The starting design is an antibody Fv set against an FHA domain-containing protein from a Chloroflexota bacterium.

Target: MVRLSECGLPLENAPAFEAPDLAPPKLAVNDRTLQIPLQVELVIGRADPAREWMPDIDLLPFGGTSAAGVSRRHARLVWYGHWQIEDLDSANGTLLDRQRIEPHKPHDLKPGAIIQIGKLYLVYYG

Starting design: VH: QVQLVESGGGLIQPGGSLRLSCAASGFTFSNAHMSWVRQAPGKGLEWVSVIWLEGSTLYADSVKGRFTISRDNSKNTLYLQMNSLRAEDTAVYYCARFSLQYLALDYWGQGTLVTVSS VL: QSALTQPPSASGSPGQSVTISCTGTSSDLGAYGGVSWYQQHPGKAPKLMIYEVSKRPSGVPDRFSGSKSGNTASLTVSGLQAEDEADYYCSSAPNSDTGGVFGGGTKLTVL

Structure prediction before any mutation:
């Protein structure tokens, strides 16, 4: 059984479930492959050690600072039999395939999708 | 120092097949995203395909289903298999490195000419 | 059949400035920060001049500058020199929804 993230989002409407086909999403930021935990919900953002905050996918090592326009809780990936991305009302928004996505609205990820988070670009492989 | 050298161009009849190669040196090929771009004589540039470092691919609609991009990291070589060639595929084909950090093609080969004519 | 529209030609005298426009849809250019510009001399491969709308790779003179407003990106070449005579292309990178696009190109003539 894979739990939803403990990154500060409410879990009241997100039941625990089994996800037998779950595989980590394959992502690169810039020209580097991310290490991604096996979870049904993955928060993307920047770490903030002073607040004891760590997202599931930390962009800080890749230059994803506040100055680069990356929020602590910027976006999330959620597994619903396939991966979706959702902007978490980030300060600078999230672009998917060149278009700003509406906050809190899930969008499907297709292989080759380019995600812009601040000044960083990610590609979703599958 | 980065070098990209295309080969395999030539004259082919419509309906034929051709495989282009691009030999890469001066960088770690297995860590690079790569692309093919073409330019018909006297015309502009057209993205043909991209292959990401993990092997996922994208194609222009004009070539989807007919062209296949691939890579052999052990040989530092990028390939473009072109099937069911048409006259409109006549172009110089450039191999280029795609930088995700720049979201741009930062190094280009000199190109190889493909002519599709009866 | 380009989704990015450039004027087919532009010209200026040595020492002057010329601006080349690149207009797309919101899906091609909107809030997108990945616009790039390429210079191509006759018989040569393209060369990256501008990335991320306005940044220059190492070795590109600072008289080349880029900007974007809404759905229009611009390349400005100031202090024109004879070697700036070339074709210039804007581009947006491939994505999962659409293939990558180039503008139709602009032939810059230095008078």
């Amino acid at each position: 059984m894979v739990r939803l993230s403990e990154c500060g989002l409410p879990l009241e409407n997100a039941p625990a479930f089994e996800a037998p086909d779950l595989a980590p999403p394959k992502l690169a930021v810039n020209d580097r492959t991310l290490q991604i935990p096996l979870q049904v919900e993955l928060v993307i953002g920047r770490a903030d050690p002073a607040r004891e905050w760590m997202p599931d996918i930390d962009l800080l090592p890749f230059g994803g600072t506040s100055a680069a326009g990356v929020s602590r809780r910027h976006a999330r990936l959620v597994w619903y039999g396939h991966w979706q991305i959702e902007d978490l009302d980030s300060a600078n928004g999230t672009l998917l395939d060149r278009q700003r996505i509406e906050p809190h609205k899930p969008h499907d990820l297709k292989p080759g999708a380019i995600i812009q988070i601040g000044k960083l670009y990610l590609v979703y492989y599958g | 120092q980065v070098q990209l050298v295309e080969s395999g161009g030539g004259l082919i009849q419509p309906g034929g097949s051709l495989r282009l190669s691009c030999a890469a040196s001066g960088f770690t090929f297995s860590n690079a995203h790569m692309s093919w771009v073409r330019q018909a004589p006297g015309k502009g540039l057209e993205w043909v395909s991209v292959i990401w470092l993990e092997g996922s691919t994208l194609y222009a609609d004009s070539v989807k289903g007919r062209f296949t991009i691939s890579r052999d990291n052990s040989k530092n070589t990028l390939y473009l298999q072109m099937n069911s060639l048409r006259a409109e595929d006549t172009a110089v084909y450039y191999c280029a490195r795609f930088s995700l950090q720049y979201l741009a093609l930062d190094y280009w080969g000199q190109g190889t000419l493909v002519t599709v004519s009866s | 059949q380009s989704a990015l529209t450039q004027p087919p030609s532009a010209s200026g005298s040595p020492g002057q400035s010329v601006t080349i426009s690149c207009t797309g849809t919101s899906s091609d250019l909107g809030a997108y920060g990945g616009v790039s510009w390429y210079q191509q001399h006759p018989g040569k491969a393209p060369k990256l001049m501008i990335y991320e709308v306005s940044k220059r790779p190492s070795g590109v003179p600072d008289r080349f500058s880029g900007s974007k407003s809404g759905n229009t990106a611009s390349l400005t070449v100031s202090g024109l020199q004879a070697e700036d005579e070339a074709d210039y292309y804007c581009s947006s990178a491939p994505n999962s929804d659409t293939g990558g696009v180039f503008g139709g190109g602009t032939k810059l003539t230095v008078l």

Numbering runs sequentially along each chain. Binder residues are marked heavy or light, and all others are the target's. The heavy chain lies over the target's Y121–Y125 strand and the loop at N30 and D31, while the light chain meets the loop at D97 and R98. Every structure and outcome here comes from computation, not measurement. Each step is compared with the working design, the best so far.

## Step 1

Heavy N31 grazes D31, heavy S56 hydrogen-bonds to the Y125 backbone, and light N95 touches D97. Would heavy N31S and S56F with light N95S compromise the hold on the target?

Unlikely; the predicted hold tightens, and all three carry forward. Both new serines keep the old contacts, while heavy F56 trades the bond for contact spanning P111, G112 and Y125. That broader packing may help, though no edit is tested alone.

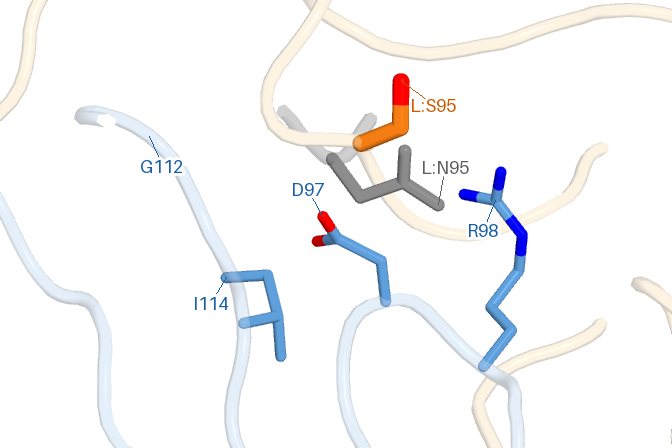
Light N95S, old side chain gray and new orange, with target D97, R98, G112 and I114 in blue. Dashes in these pictures mark polar contacts in a single prediction; some don't hold up in repeat predictions, and the text doesn't count them.

## Step 2

Light S96, in CDR-L3, hydrogen-bonds to D97 and nestles against K110, G112 and A113. Is light S96R an improvement?

No, it is a large predicted setback, with no reliable binding pose. Arginine is probably too long for this spot and may repel K110.

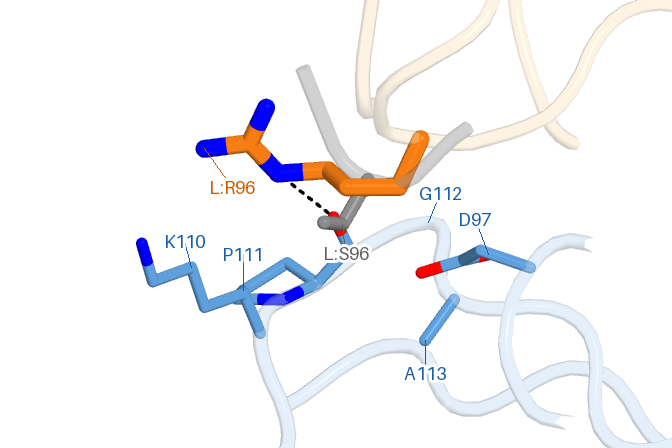
Light S96R with target D97 and K110–A113.

## Step 3

Heavy H33 hydrogen-bonds to the N30 backbone, heavy W52 covers I114, V123 and Y125, and heavy L100 touches V29, N30 and Y121–V123. How do heavy H33Y, W52Y and L100F affect affinity?

Predicted affinity decreases. Heavy Y33 and Y52 both touch V123, and heavy F100 adds I114 and a backbone bond to D31. Hydrogen bonds to N30 and T33 disappear, which may outweigh the additions.

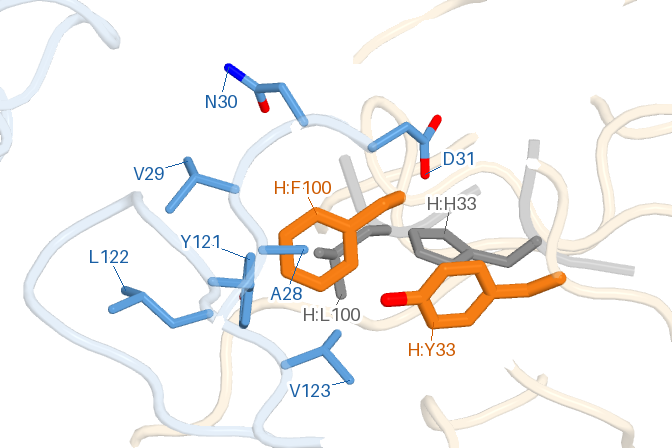
Heavy L100F and H33Y with target A28–D31 and Y121–V123.

## Step 4

Heavy F56 rests on P111, G112 and Y125, and the light A93 backbone bonds to R98. Gain, loss or no change from heavy F56W with light A93D?

A predicted loss. Heavy W56 bonds to the P111 backbone but leaves G112, and light D93 keeps the R98 bond. The heavy chain loses contacts at N30 and D31, suggesting an unhelpful shift.

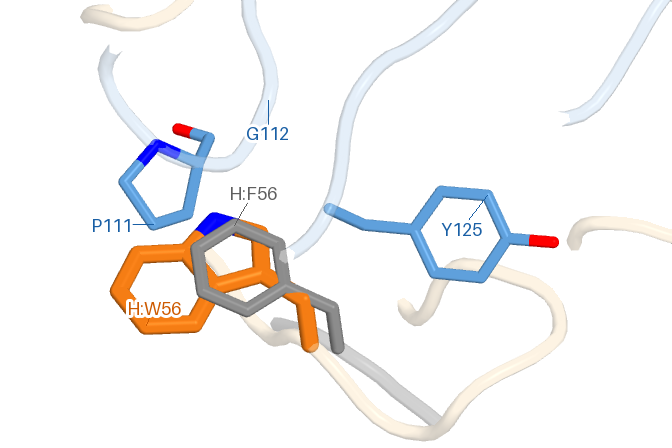
Heavy F56W with target P111, G112 and Y125.

## Step 5

Heavy E54, in CDR-H2, hydrogen-bonds to T33 and touches Y125. Would heavy E54Y make the binder better?

Probably not; it looks far worse, with no dependable pose predicted. A rigid ring may fit poorly where the flexible glutamate reaches T33.

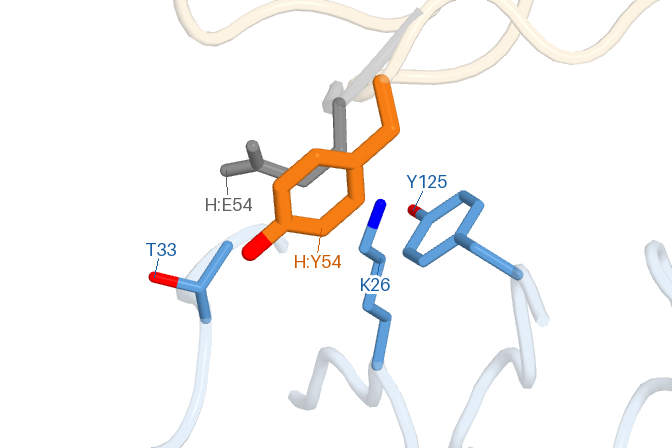
Heavy E54Y with target K26, T33 and Y125.

## Step 6

Heavy W52 lies across I114, V123 and Y125. Would heavy W52Y alone give a stronger or weaker candidate?

Stronger, by prediction, and it carries forward. Tyrosine keeps V123 and Y125 but drops I114, so the contacts do not explain the gain. Step 3's loss therefore probably involves its other edits.

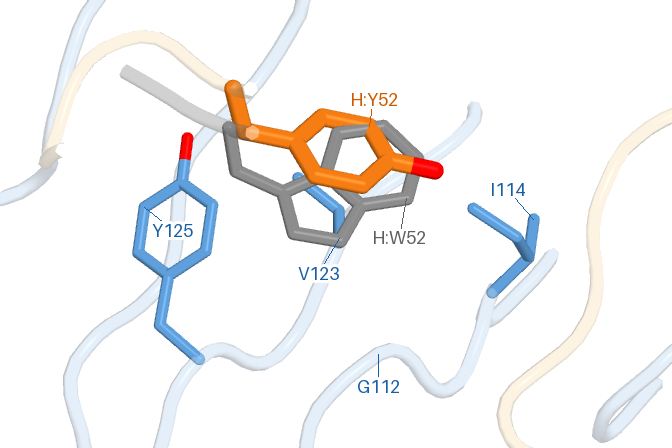
Heavy W52Y with target G112, I114, V123 and Y125.

## Step 7

Heavy Y52 now leans on V123 and Y125. Would heavy Y52N compromise the hold?

Yes, likely severely, as no trustworthy pose emerges. Small, polar asparagine presumably cannot cover this hydrophobic patch as a ring does.

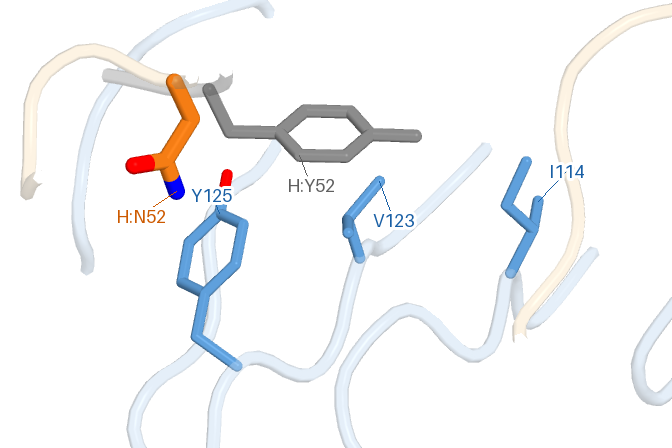
Heavy Y52N with target I114, V123 and Y125.

## Step 8

Heavy L100, in CDR-H3, contacts N30, Y121 and V123, while light P94 brushes R98 and I114. Is heavy L100F with light P94I an improvement?

No, it is predicted to be far worse, and the pose becomes uncertain. Phenylalanine may crowd the strand, or losing proline may loosen CDR-L3.

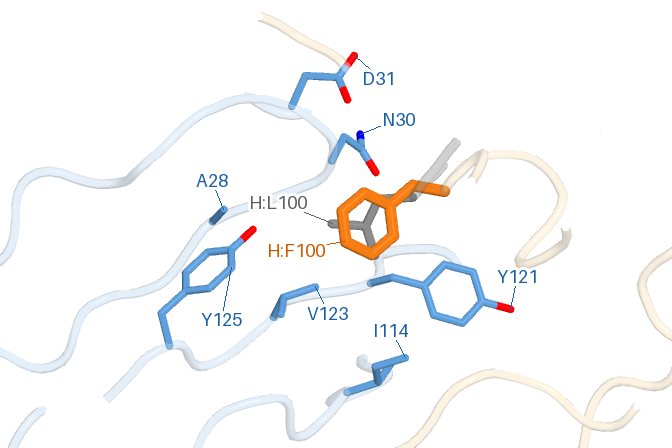
Heavy L100F with target residues including N30, Y121 and V123.

## Step 9

Heavy Y52 and F56 both touch Y125, the first also reaching V123 and the second P111 and G112. What do heavy Y52F and F56H do to affinity?

Predicted affinity falls sharply. Heavy F52 keeps its contacts and adds G112, while heavy H56 bonds to the P111 backbone but leaves Y125. That lost packing or the missing tyrosine hydroxyl could be responsible.

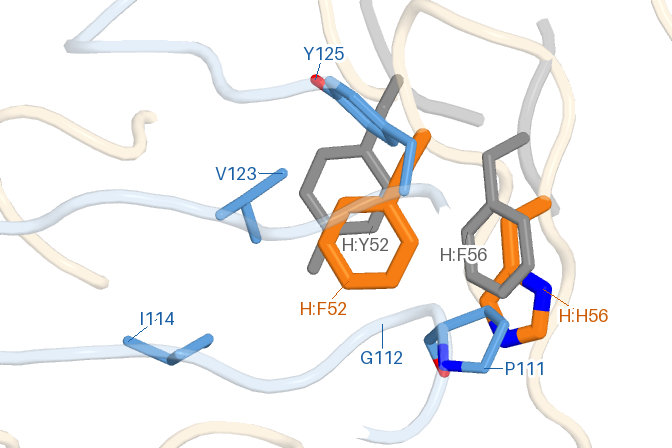
Heavy F56H and Y52F with target P111, G112, V123 and Y125.

## Step 10

Heavy E54 still touches Y125 and bonds to T33. Gain, loss or no change from heavy E54L?

A predicted loss. Leucine touches both residues but cannot form the bond, and heavy F56 slips off Y125. With step 5, this suggests glutamate's polar tip matters.

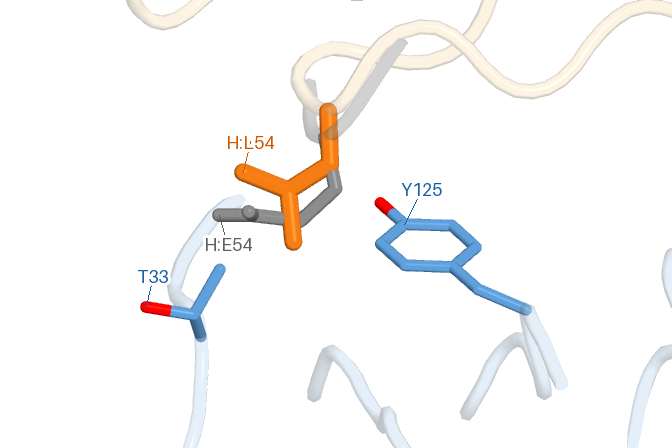
Heavy E54L with target T33 and Y125.

## Step 11

Heavy L100 sits against N30, Y121 and V123. Would heavy L100R make the binder better?

Probably not; the prediction is worse. Arginine keeps V123 and bonds to the N30 backbone, but loses Y121, while heavy H33 switches from N30 to D31. A compact hydrophobic side chain seems to fit better.

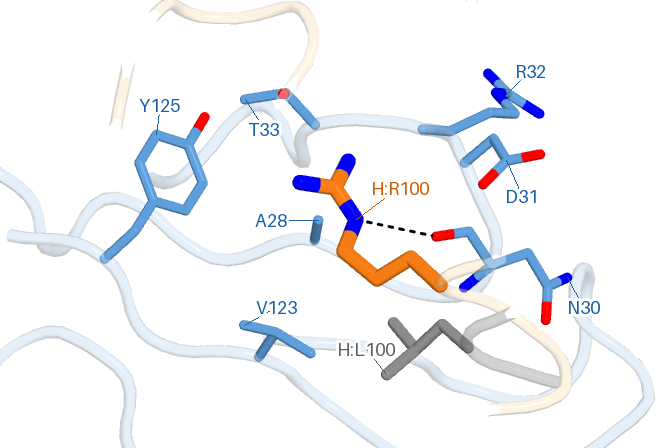
Heavy L100R with target residues including N30, D31 and V123.

## Step 12

Heavy T57 has no lasting target contact, and light G34 only skims Y121. Would heavy T57A with light G34P be stronger or weaker?

Stronger, by prediction, and both carry forward. Heavy A57 still makes no steady contact, while light P34 meets R98. Proline may stiffen CDR-L1, though neither edit is isolated.

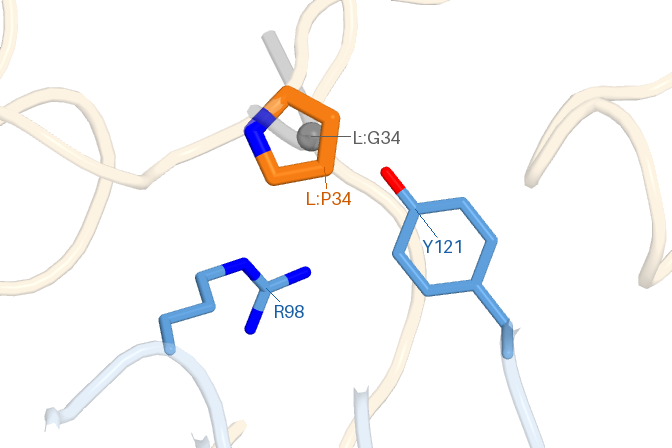
Light G34P with target R98 and Y121.

## Step 13

Heavy Y52 contacts V123 and Y125, and heavy L53 contacts D31 and R32. Would heavy Y52M with L53A compromise the hold?

Yes, likely badly; no convincing pose is found. Removing a ring and trimming its neighbor may leave CDR-H2 too little packing surface.

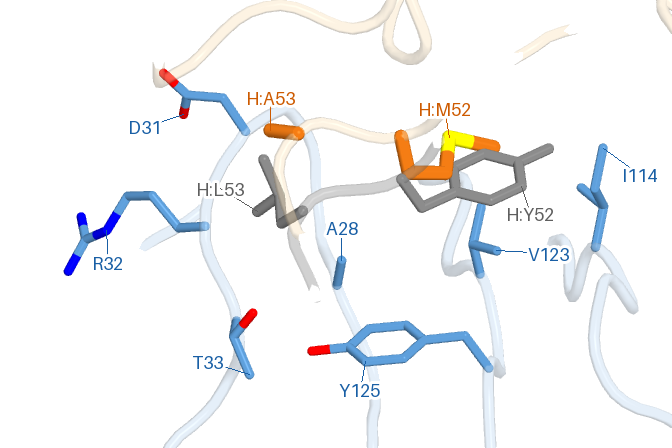
Heavy L53A and Y52M with target D31, R32, V123 and Y125.

## Step 14

Light Y32 touches L95, and the light A93 backbone bonds to R98. Is light Y32D with A93G an improvement?

Yes, a predicted improvement, and both carry forward. Light D32 keeps L95 and forms a salt bridge with R100. Light G93 retains its bond, light S27 and S92 add backbone bonds to R98, and a like-charge encounter between light D97 and target D97 disappears. Better charge pairing and a more pliable loop may both contribute.

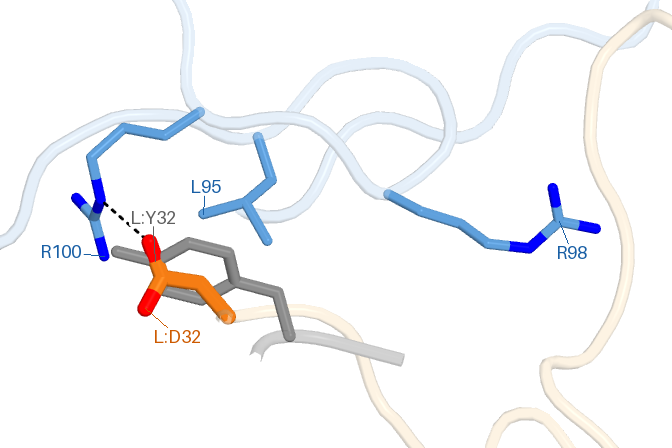
Light Y32D with target L95, R98 and R100.

## Step 15

Heavy Y102, in CDR-H3, makes no consistent target contact. How does heavy Y102L affect affinity?

Predicted affinity increases, and the edit carries forward. Leucine makes no steady contact either, so the interface offers no direct explanation.

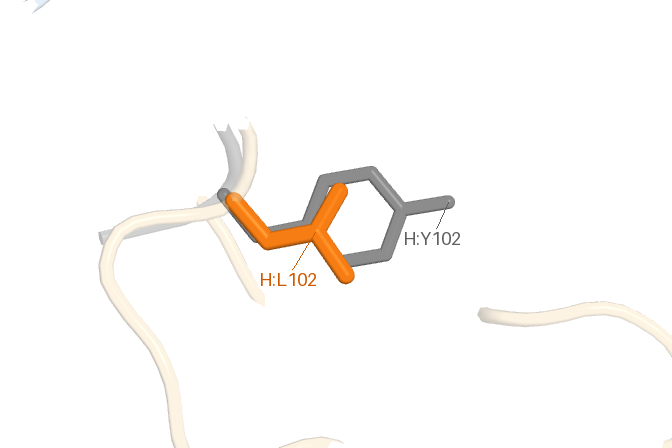
Heavy Y102L, with no target residue close enough to draw.

## Step 16

Heavy Q101 touches N30, and light E52 touches Y121. Gain, loss or no change from heavy Q101W with light E52W?

A predicted loss. Heavy W101 keeps N30 and adds L120, but light W52 only grazes K119 and Y121. These bulky rings may fit less well than the flexible polar side chains they replace.

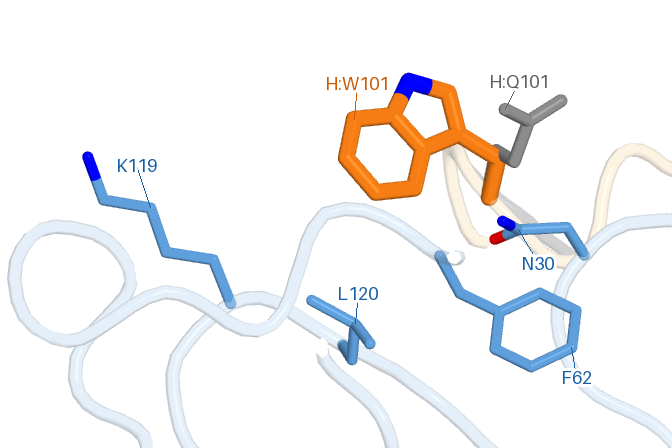
Heavy Q101W with target N30, F62, K119 and L120.

## What the target wants

The best design comes from step 15 and is predicted to bind far better than the start. It carries heavy N31S, W52Y, S56F, T57A and Y102L, and light Y32D, G34P, A93G and N95S.

Final design: VH: QVQLVESGGGLIQPGGSLRLSCAASGFTFSSAHMSWVRQAPGKGLEWVSVIYLEGFALYADSVKGRFTISRDNSKNTLYLQMNSLRAEDTAVYYCARFSLQLLALDYWGQGTLVTVSS VL: QSALTQPPSASGSPGQSVTISCTGTSSDLGADGPVSWYQQHPGKAPKLMIYEVSKRPSGVPDRFSGSKSGNTASLTVSGLQAEDEADYYCSSGPSSDTGGVFGGGTKLTVL

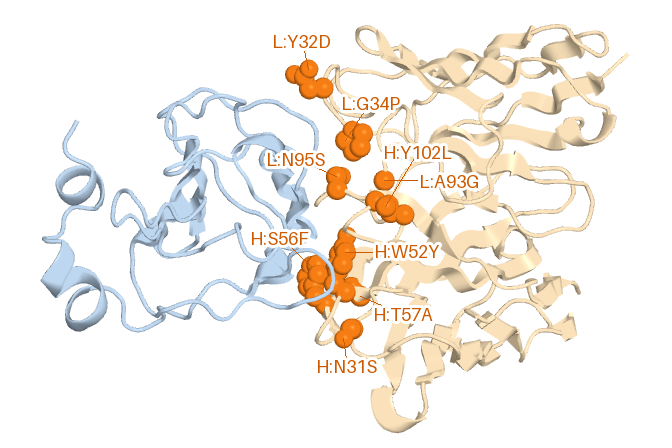
The final complex, target pale blue and binder pale orange, with side chains that differ from the start as orange spheres.

On the heavy chain, the predictions favor hydrophobic packing along the Y121–Y125 strand: tyrosine at 52, phenylalanine at 56 and leucine at 100. They also favor glutamate at heavy 54, although its T33 hydrogen bond is absent from the final model. Heavy H33 and L53 hold the N30–R32 loop.

On the light chain, they favor a small polar serine at 96 beside D97, backbone bonds to R98 from light S27, S92 and G93, and acidic side chains at light 32 and 97, facing R100 and K110.

The predictions argue against arginine at light 96 or heavy 100, asparagine at heavy 52, and tyrosine or leucine at heavy 54. Phenylalanine at heavy 100 and newly introduced tryptophans also fare poorly, though they appear only alongside other edits.